Single-residue variants of a minibinder against ribosomal protein uS10

The target is small ribosomal subunit protein uS10 from the Microgenomates group.

Target sequence: MASGRLRVKLKSYDHRLIDEAAAKILDVAIATGVKIIGPIPLPTKRTLMSVIPASTRGVKNAQEHFEMLVHKRLIDIMDPTPRTIDSLSNLDLPAGVSIEIKM

Starting binder sequence: SRAERALRRAIKKLNKYSKEYLKNGKKNDKKIEKKMIKTAERAIAASLPPARRRRARRRLRRAVRRARRLGQVLFAAFLLLIYILMS

Predicted complex (target, then binder):
């Protein structure tokens, strides 16, 4: 079998959720005896959102602006085994974490 | 190979749906879920001989039944396609 890399990119608005998800993935990799690199923090993306709170009804220029940060983590799993893939598929990941995978 | 290209194309589509999940919140979760499942099923049909298709489809259906969150469906679909690529 040719050597391979399973690259998992995690994104979330909540750093606690992303760290929880990363920890779960790390635990599976350790338990199944595969080599892992990361979790590596990637540059945070800033998103600006504007809302009008209900408590300011009837007030002119009552917009409030919120900064939403997209936190990112990168995890490389080296030479994953079928056992590793199986265990990962059973993970209970928290809501609000987006996952992208590249090989 | 033709099977490998079909699997890689399906993985690319799943990455697109992952981005939609984060951006769009919960509004279209059922529609996104259906697209993810359909993408995985088409890739199974394009990449595996008939005997192995049945096993892969059962595994996908089981993962979808177990999933309490859309992220679990997505992750399970990704990992199934990667498993097929590795074998």
């Amino acid at each position: 079998m040719a050597s391979g890399r399973l690259r998992v990119k995690l994104k979330s608005y909540d750093h606690r959720l992303i760290d929880e998800a990363a920890a779960k993935i790390l635990d599976v990799a350790i338990a199944t005896g595969v080599k892992i690199i990361g979790p590596i923090p990637l540059p945070t993306k800033r998103t600006l959102m504007s809302v009008i709170p209900a408590s300011t009804r009837g007030v002119k220029n009552a917009q409030e602006h919120f900064e939403m940060l997209v936190h990112k983590r990168l995890i490389d799993i080296m030479d994953p085994t079928p056992r590793t893939i199986d265990s990962l598929s059973n993970l209970d990941l928290p809501a609000g974490v987006s996952i992208e995978i590249k090989m | 190979s033709r099977a490998e290209r079909a699997l890689r194309r399906a993985i690319k589509k799943l990455n697109k749906y992952s981005k939609e999940y984060l951006k769009n919140g919960k509004k279209n979760d059922k529609k996104i879920e259906k697209k993810m499942i359909k993408t995985a099923e088409r890739a199974i049909a394009a990449s595996l001989p008939p005997a192995r298709r049945r096993r892969a489809r059962r595994r996908l259906r089981r993962a979808v039944r177990r999933a309490r969150r859309l992220g679990q469906v997505l992750f399970a679909a990704f990992l199934l396609l990667i498993y097929i690529l590795m074998s």

All structures and changes in binding described here are computed predictions, not measurements.

Carrying N15Y, the binder is predicted to bind far worse than the starting design. In helix 1, N15 lies against target E100 and hydrogen bonds to the backbone of target I101. The variant cannot be placed reliably on the target, possibly because tyrosine is too large to preserve that bond. The start remains the running best.

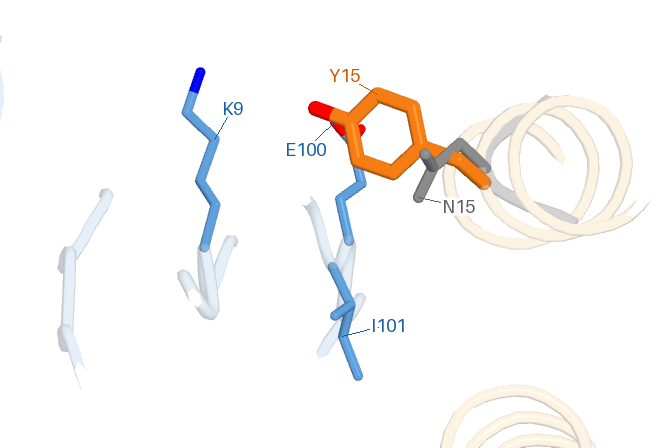
N15Y laid onto the earlier design's pose near target K9, E100 and I101, with the old side chain gray, the new one orange and target residues blue. These views use one predicted model apiece and draw its polar contacts as dashes; the description keeps to bonds found in a majority of the models.

Following R66L, the binder is expected to bind about as strongly as before. R66 in helix 3 hydrogen bonds to target N90, whereas leucine finds no lasting partner, and binder M86 also loses contact with target P80. Both interactions appear dispensable, but the change is not kept.

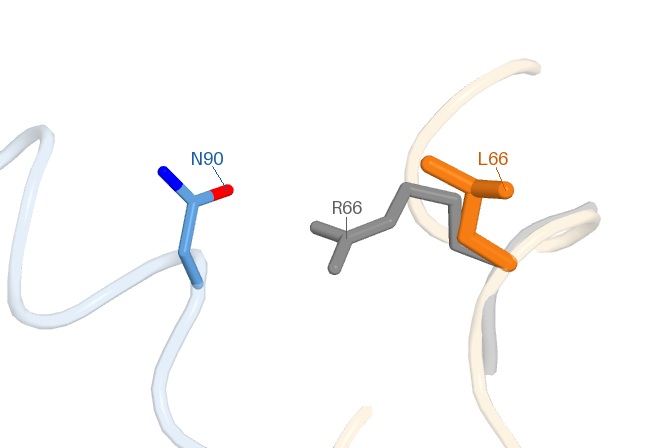
R66L beside target N90.

If S18H is applied, predicted binding drops sharply. S18 in helix 1 hydrogen bonds to target S98 through both backbone and side chain, and also to the backbone of target I99. Histidine yields no dependable model of the complex, suggesting that its ring does not fit where the chains approach so closely.

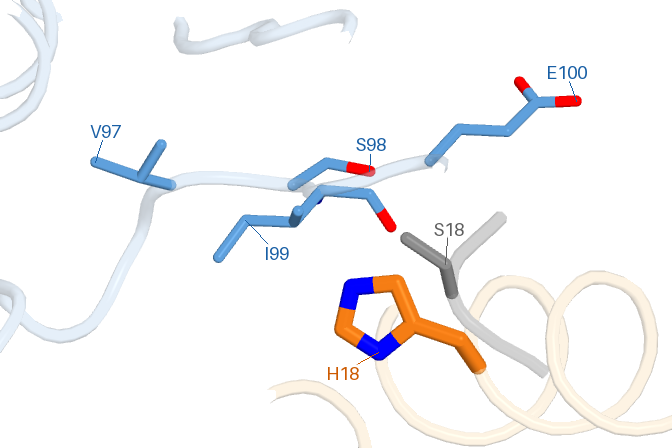
S18H with target V97, S98, I99 and E100.

Carrying S18T, the binder is predicted to bind far worse than the running best. Threonine retains a hydroxyl that could in principle bond to target S98 and I99, yet the variant has no well-defined bound position. Its extra methyl group probably crowds the site, and S18 stays.

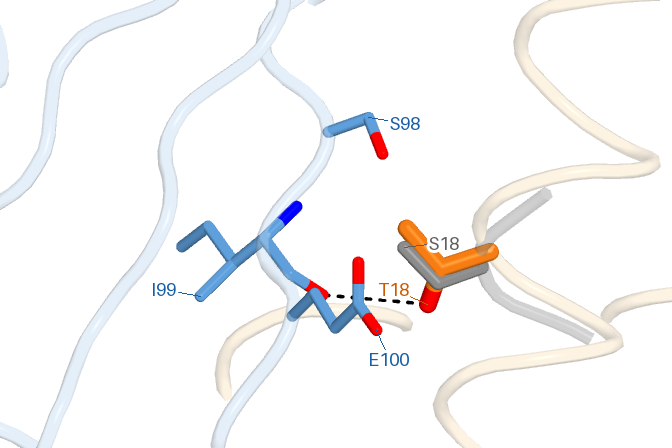
S18T with target S98, I99 and E100.

Following R59Q, modelled binding is about as strong as before. R59 in helix 3 forms a salt bridge with target D86, while the neutral glutamine makes no persistent contact. The charge pair seems to add little, as is common where water competes for both partners, and the running best stands.

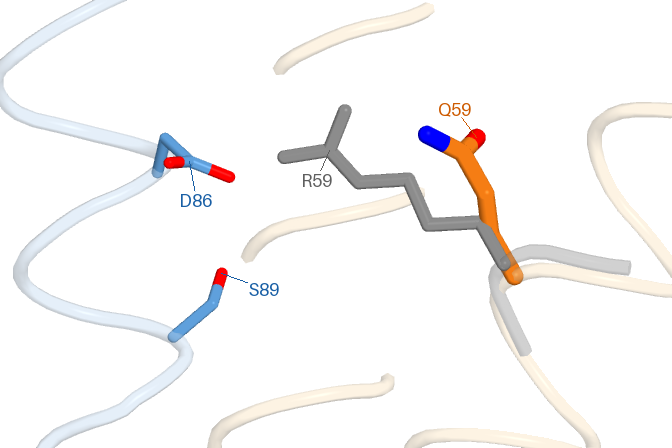
R59Q near target D86 and S89.

If R69N is applied, predicted binding rises greatly, and this variant becomes the running best. The binder's loop residue R69 rests against target P94 and A95. Asparagine keeps the A95 contact and hydrogen bonds to the backbone of target L93, as binder Q72 now does too, although binder M86 loses target P80. The shorter side chain may let the two loops settle together.

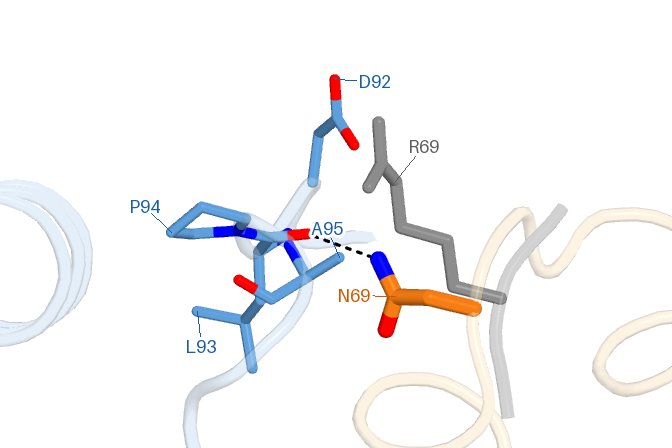
R69N with target D92, L93, P94 and A95.

Carrying A63L, the binder is expected to bind like the running best. A63 in helix 3 has no stable contact with the target, and leucine only grazes target S89 and N90. These polar residues presumably offer it little hydrophobic surface, and the change is set aside.

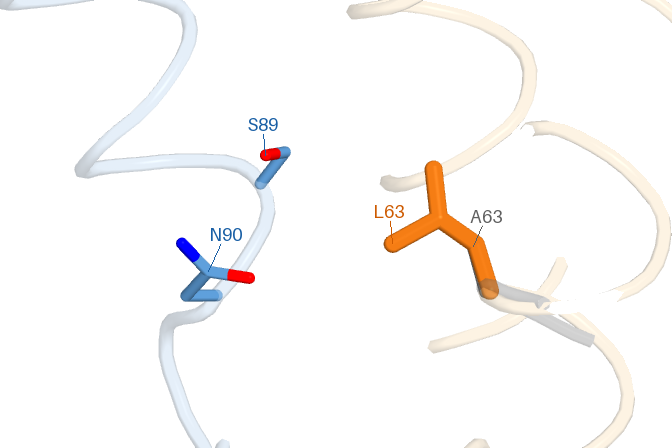
A63L near target S89 and N90.

Following M36A, the binder is predicted to bind more strongly, and the change is carried forward alongside R69N. Neither methionine nor alanine at this helix 2 position makes sustained contact with the target, so the contacts do not explain the gain.

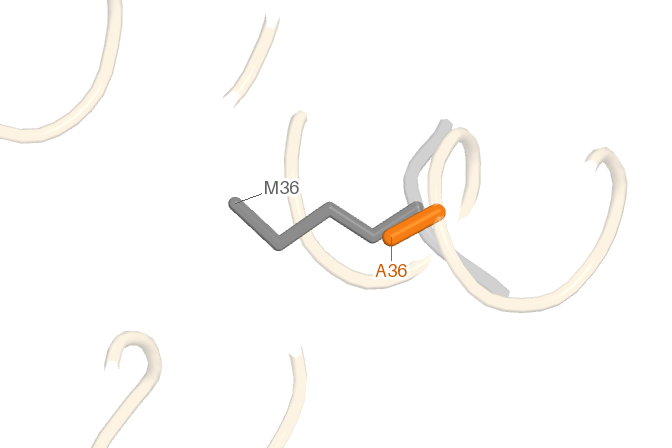
M36A, with no target residue close enough to be drawn.

If F78W is applied, computed binding falls steeply. F78 in helix 4 sits against target E100 and I101, and tryptophan retains only I101. The larger ring system may fit poorly along this target strand, so the added bulk brings no added packing.

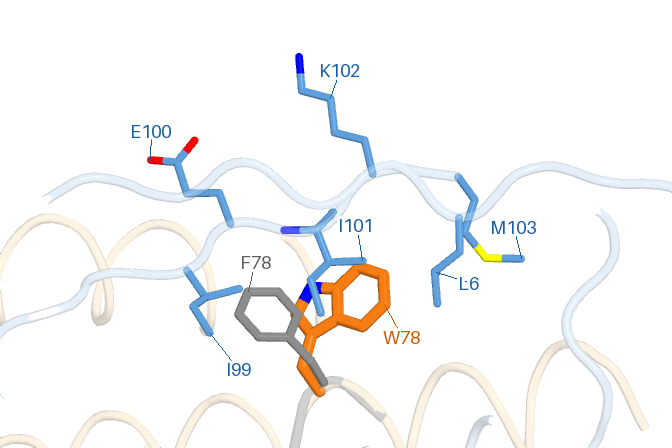
F78W with target L6, I99, E100, I101, K102 and M103.

Carrying N69W, the binder is predicted to bind worse than the running best. Like asparagine, tryptophan hydrogen bonds to the backbone of target L93 and touches target A95, so the local contacts do not account for the decline. Farther away, binder Y83 loses target P82, which hints that the bulky ring shifts the seating of helix 4.

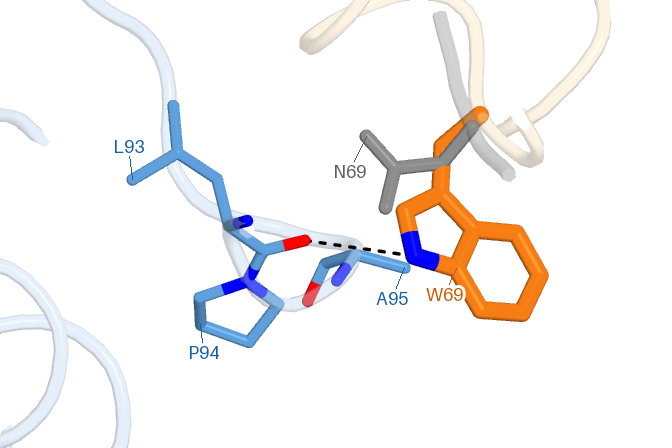
N69W with target L93, P94 and A95.

Following L22K, modelled binding is much weaker. L22 in helix 1 nestles among target K11, Y13 and S98, whereas lysine keeps only Y13. Hydrogen bonds involving backbone are also lost between binder S18, Y21 and N69 and target S98, G96 and L93, respectively. Poorer packing and repulsion from target K11 may together loosen the surrounding interface.

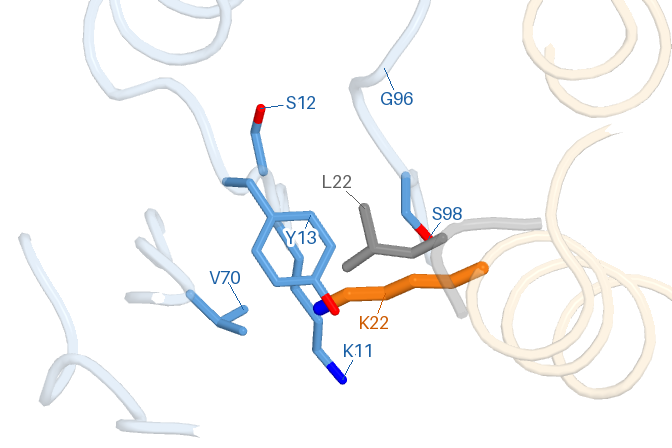
L22K with target K11, S12, Y13, V70, G96 and S98.

If Q72R is applied, binding is expected to go down. Q72 in helix 4 hydrogen bonds to target D92 and the backbone of target L93. Arginine bonds instead to the backbone of target S89 and L91, apparently a poorer exchange, perhaps because glutamine's shorter reach better matches this loop.

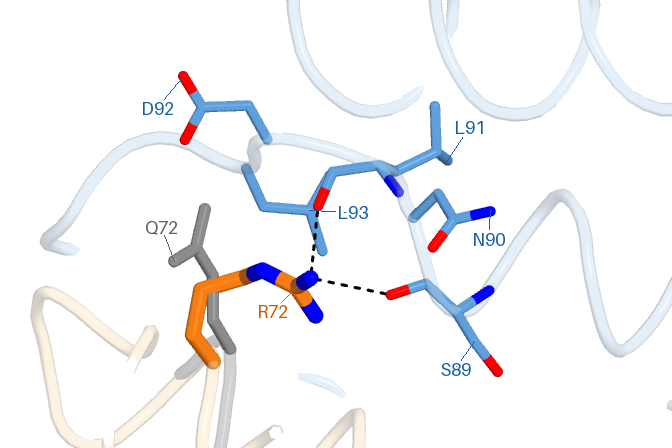
Q72R with target S89, N90, L91, D92 and L93.

Carrying I82L, the binder is predicted to bind worse than the running best. I82 in helix 4 meets target L6, I101 and M103, and leucine loses I101. Since the two side chains are equal in size and similarly hydrophobic, the position of the branch probably determines the fit.

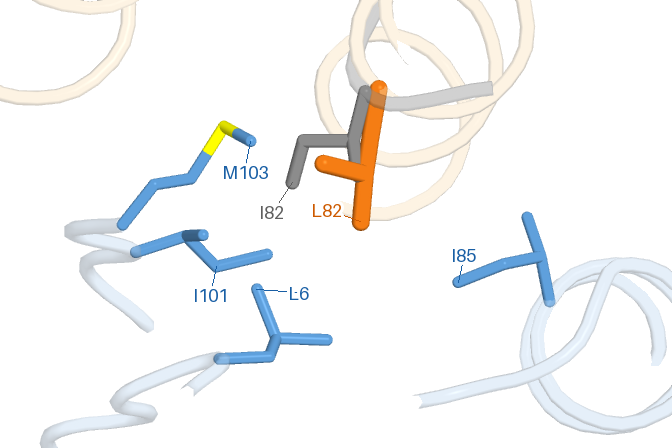
I82L among target L6, I85, I101 and M103.

Following F75D, the binder is expected to bind far more weakly. F75 in helix 4 fills a hydrophobic patch formed by target L88, L93, I99 and I101. With aspartate, no reliable bound arrangement emerges. The likely cause is loss of the ring's packing, compounded by the cost of burying a charge among nonpolar side chains.

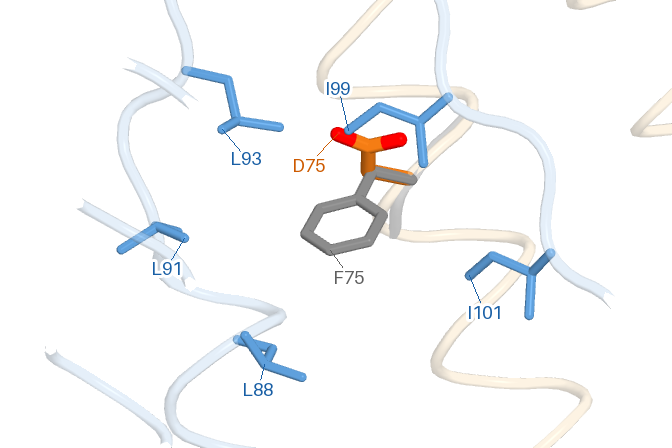
F75D laid onto the earlier design's pose, with target L88, L91, L93, I99 and I101.

If E4R is applied, predicted binding stays about level. Neither residue at this early position in helix 1 holds a contact with the target, which is consistent with a charge reversal having little effect. The running best keeps E4.

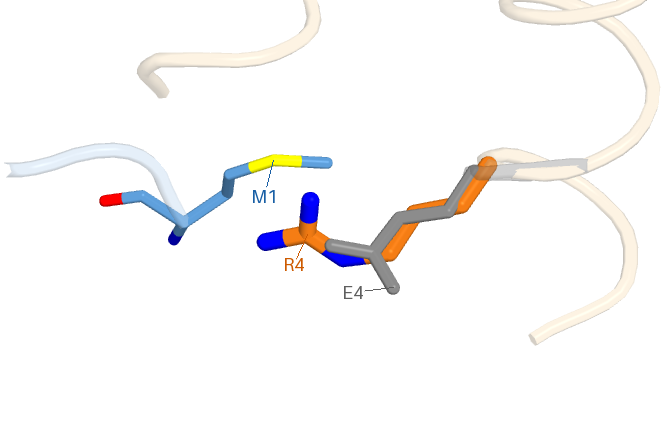
E4R with target M1.

Carrying S18A, the binder is predicted to bind like the running best, and the change is not adopted. Alanine keeps the backbone hydrogen bond to target S98 but gives up the hydroxyl's bonds to target S98 and I99, while binder Q72 switches from the backbone of target L93 to that of L91. Taken with histidine and threonine, this suggests that small size matters more here than the hydroxyl.

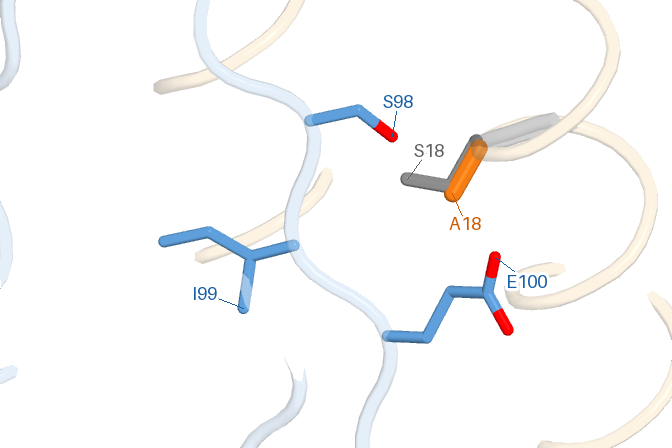
S18A with target S98, I99 and E100.

Following F78K, modelled binding is stronger, and the variant becomes the running best. Lysine trades the ring's packing against target E100 and I101 for a hydrogen bond to the backbone of target I99. Binder L79 gains target I101, and binder M86 takes over target M103 from binder L85, while binder S18 loses its side-chain bond to target S98. A slender, flexible donor may suit this strand better than either aromatic ring.

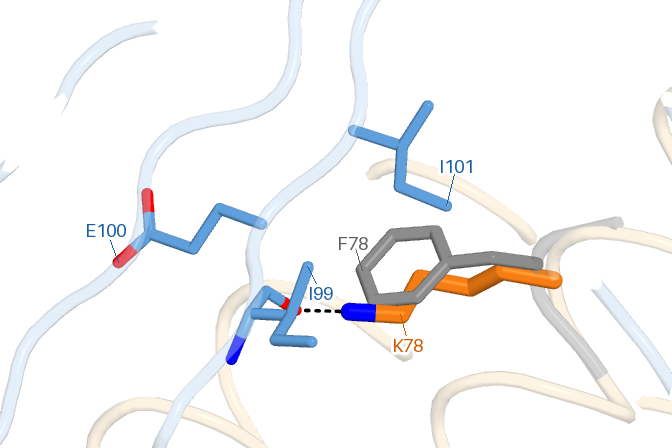
F78K with target I99, E100 and I101.

If N15L is applied, predicted binding goes down sharply. Leucine still touches target E100 but cannot reproduce asparagine's hydrogen bond to the backbone of target I101. Binder S18 also loses its bond to target I99, and binder M86 its contact with target P82. New packing of binder K78 and L85 against target I101 and M103, respectively, does not compensate. Since leucine and tyrosine both fare badly, the compact amide and its bond appear important.

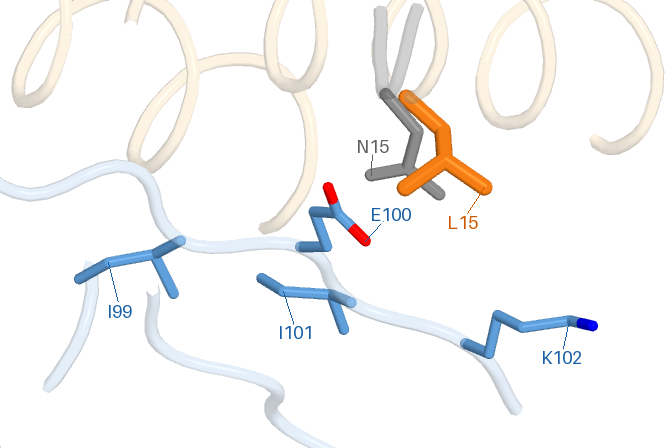
N15L with target I99, E100, I101 and K102.

The best design overall combines M36A, R69N and F78K, and is predicted to bind far better than the start, with a confidently modelled interface.

Final binder sequence: SRAERALRRAIKKLNKYSKEYLKNGKKNDKKIEKKAIKTAERAIAASLPPARRRRARRRLRRAVRRARNLGQVLFAAKLLLIYILMS

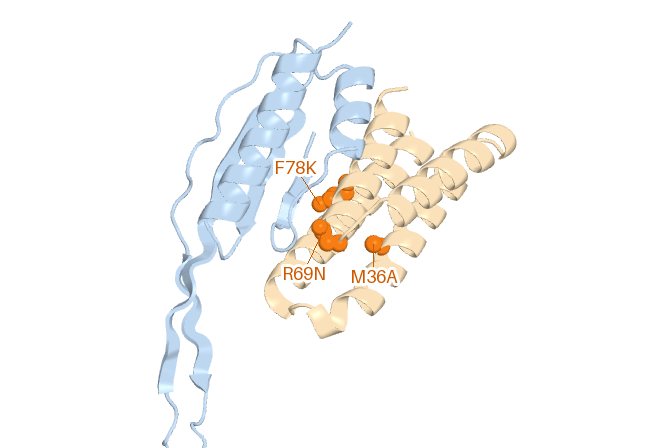
The final complex, with the target pale blue, the binder pale orange and the changed side chains A36, N69 and K78 as orange spheres.

For this target, the predictions favor a hydrophobic face on helix 4 bordered by hydrogen bonds to the target's backbone. Binder F75 supplies a large nonpolar ring for target L88, L93, I99 and I101, with binder L79 packing alongside, and position 82 prefers isoleucine to leucine. Along target S98 to I101, the binder does best with asparagine at 15, a small serine or alanine at 18, and lysine rather than an aromatic ring at 78, while leucine at 22 covers target K11 and Y13. The target loop around L93 favors amide side chains at binder positions 69 and 72. Alanine is preferred to methionine at binder position 36 for reasons that remain unclear, and positions 4, 59, 63 and 66 tolerate the changes tried. The predictions argue against added bulk at 18, 69 or 78, loss of the amide at 15 or 72, a positive charge at 22 and a negative charge at 75.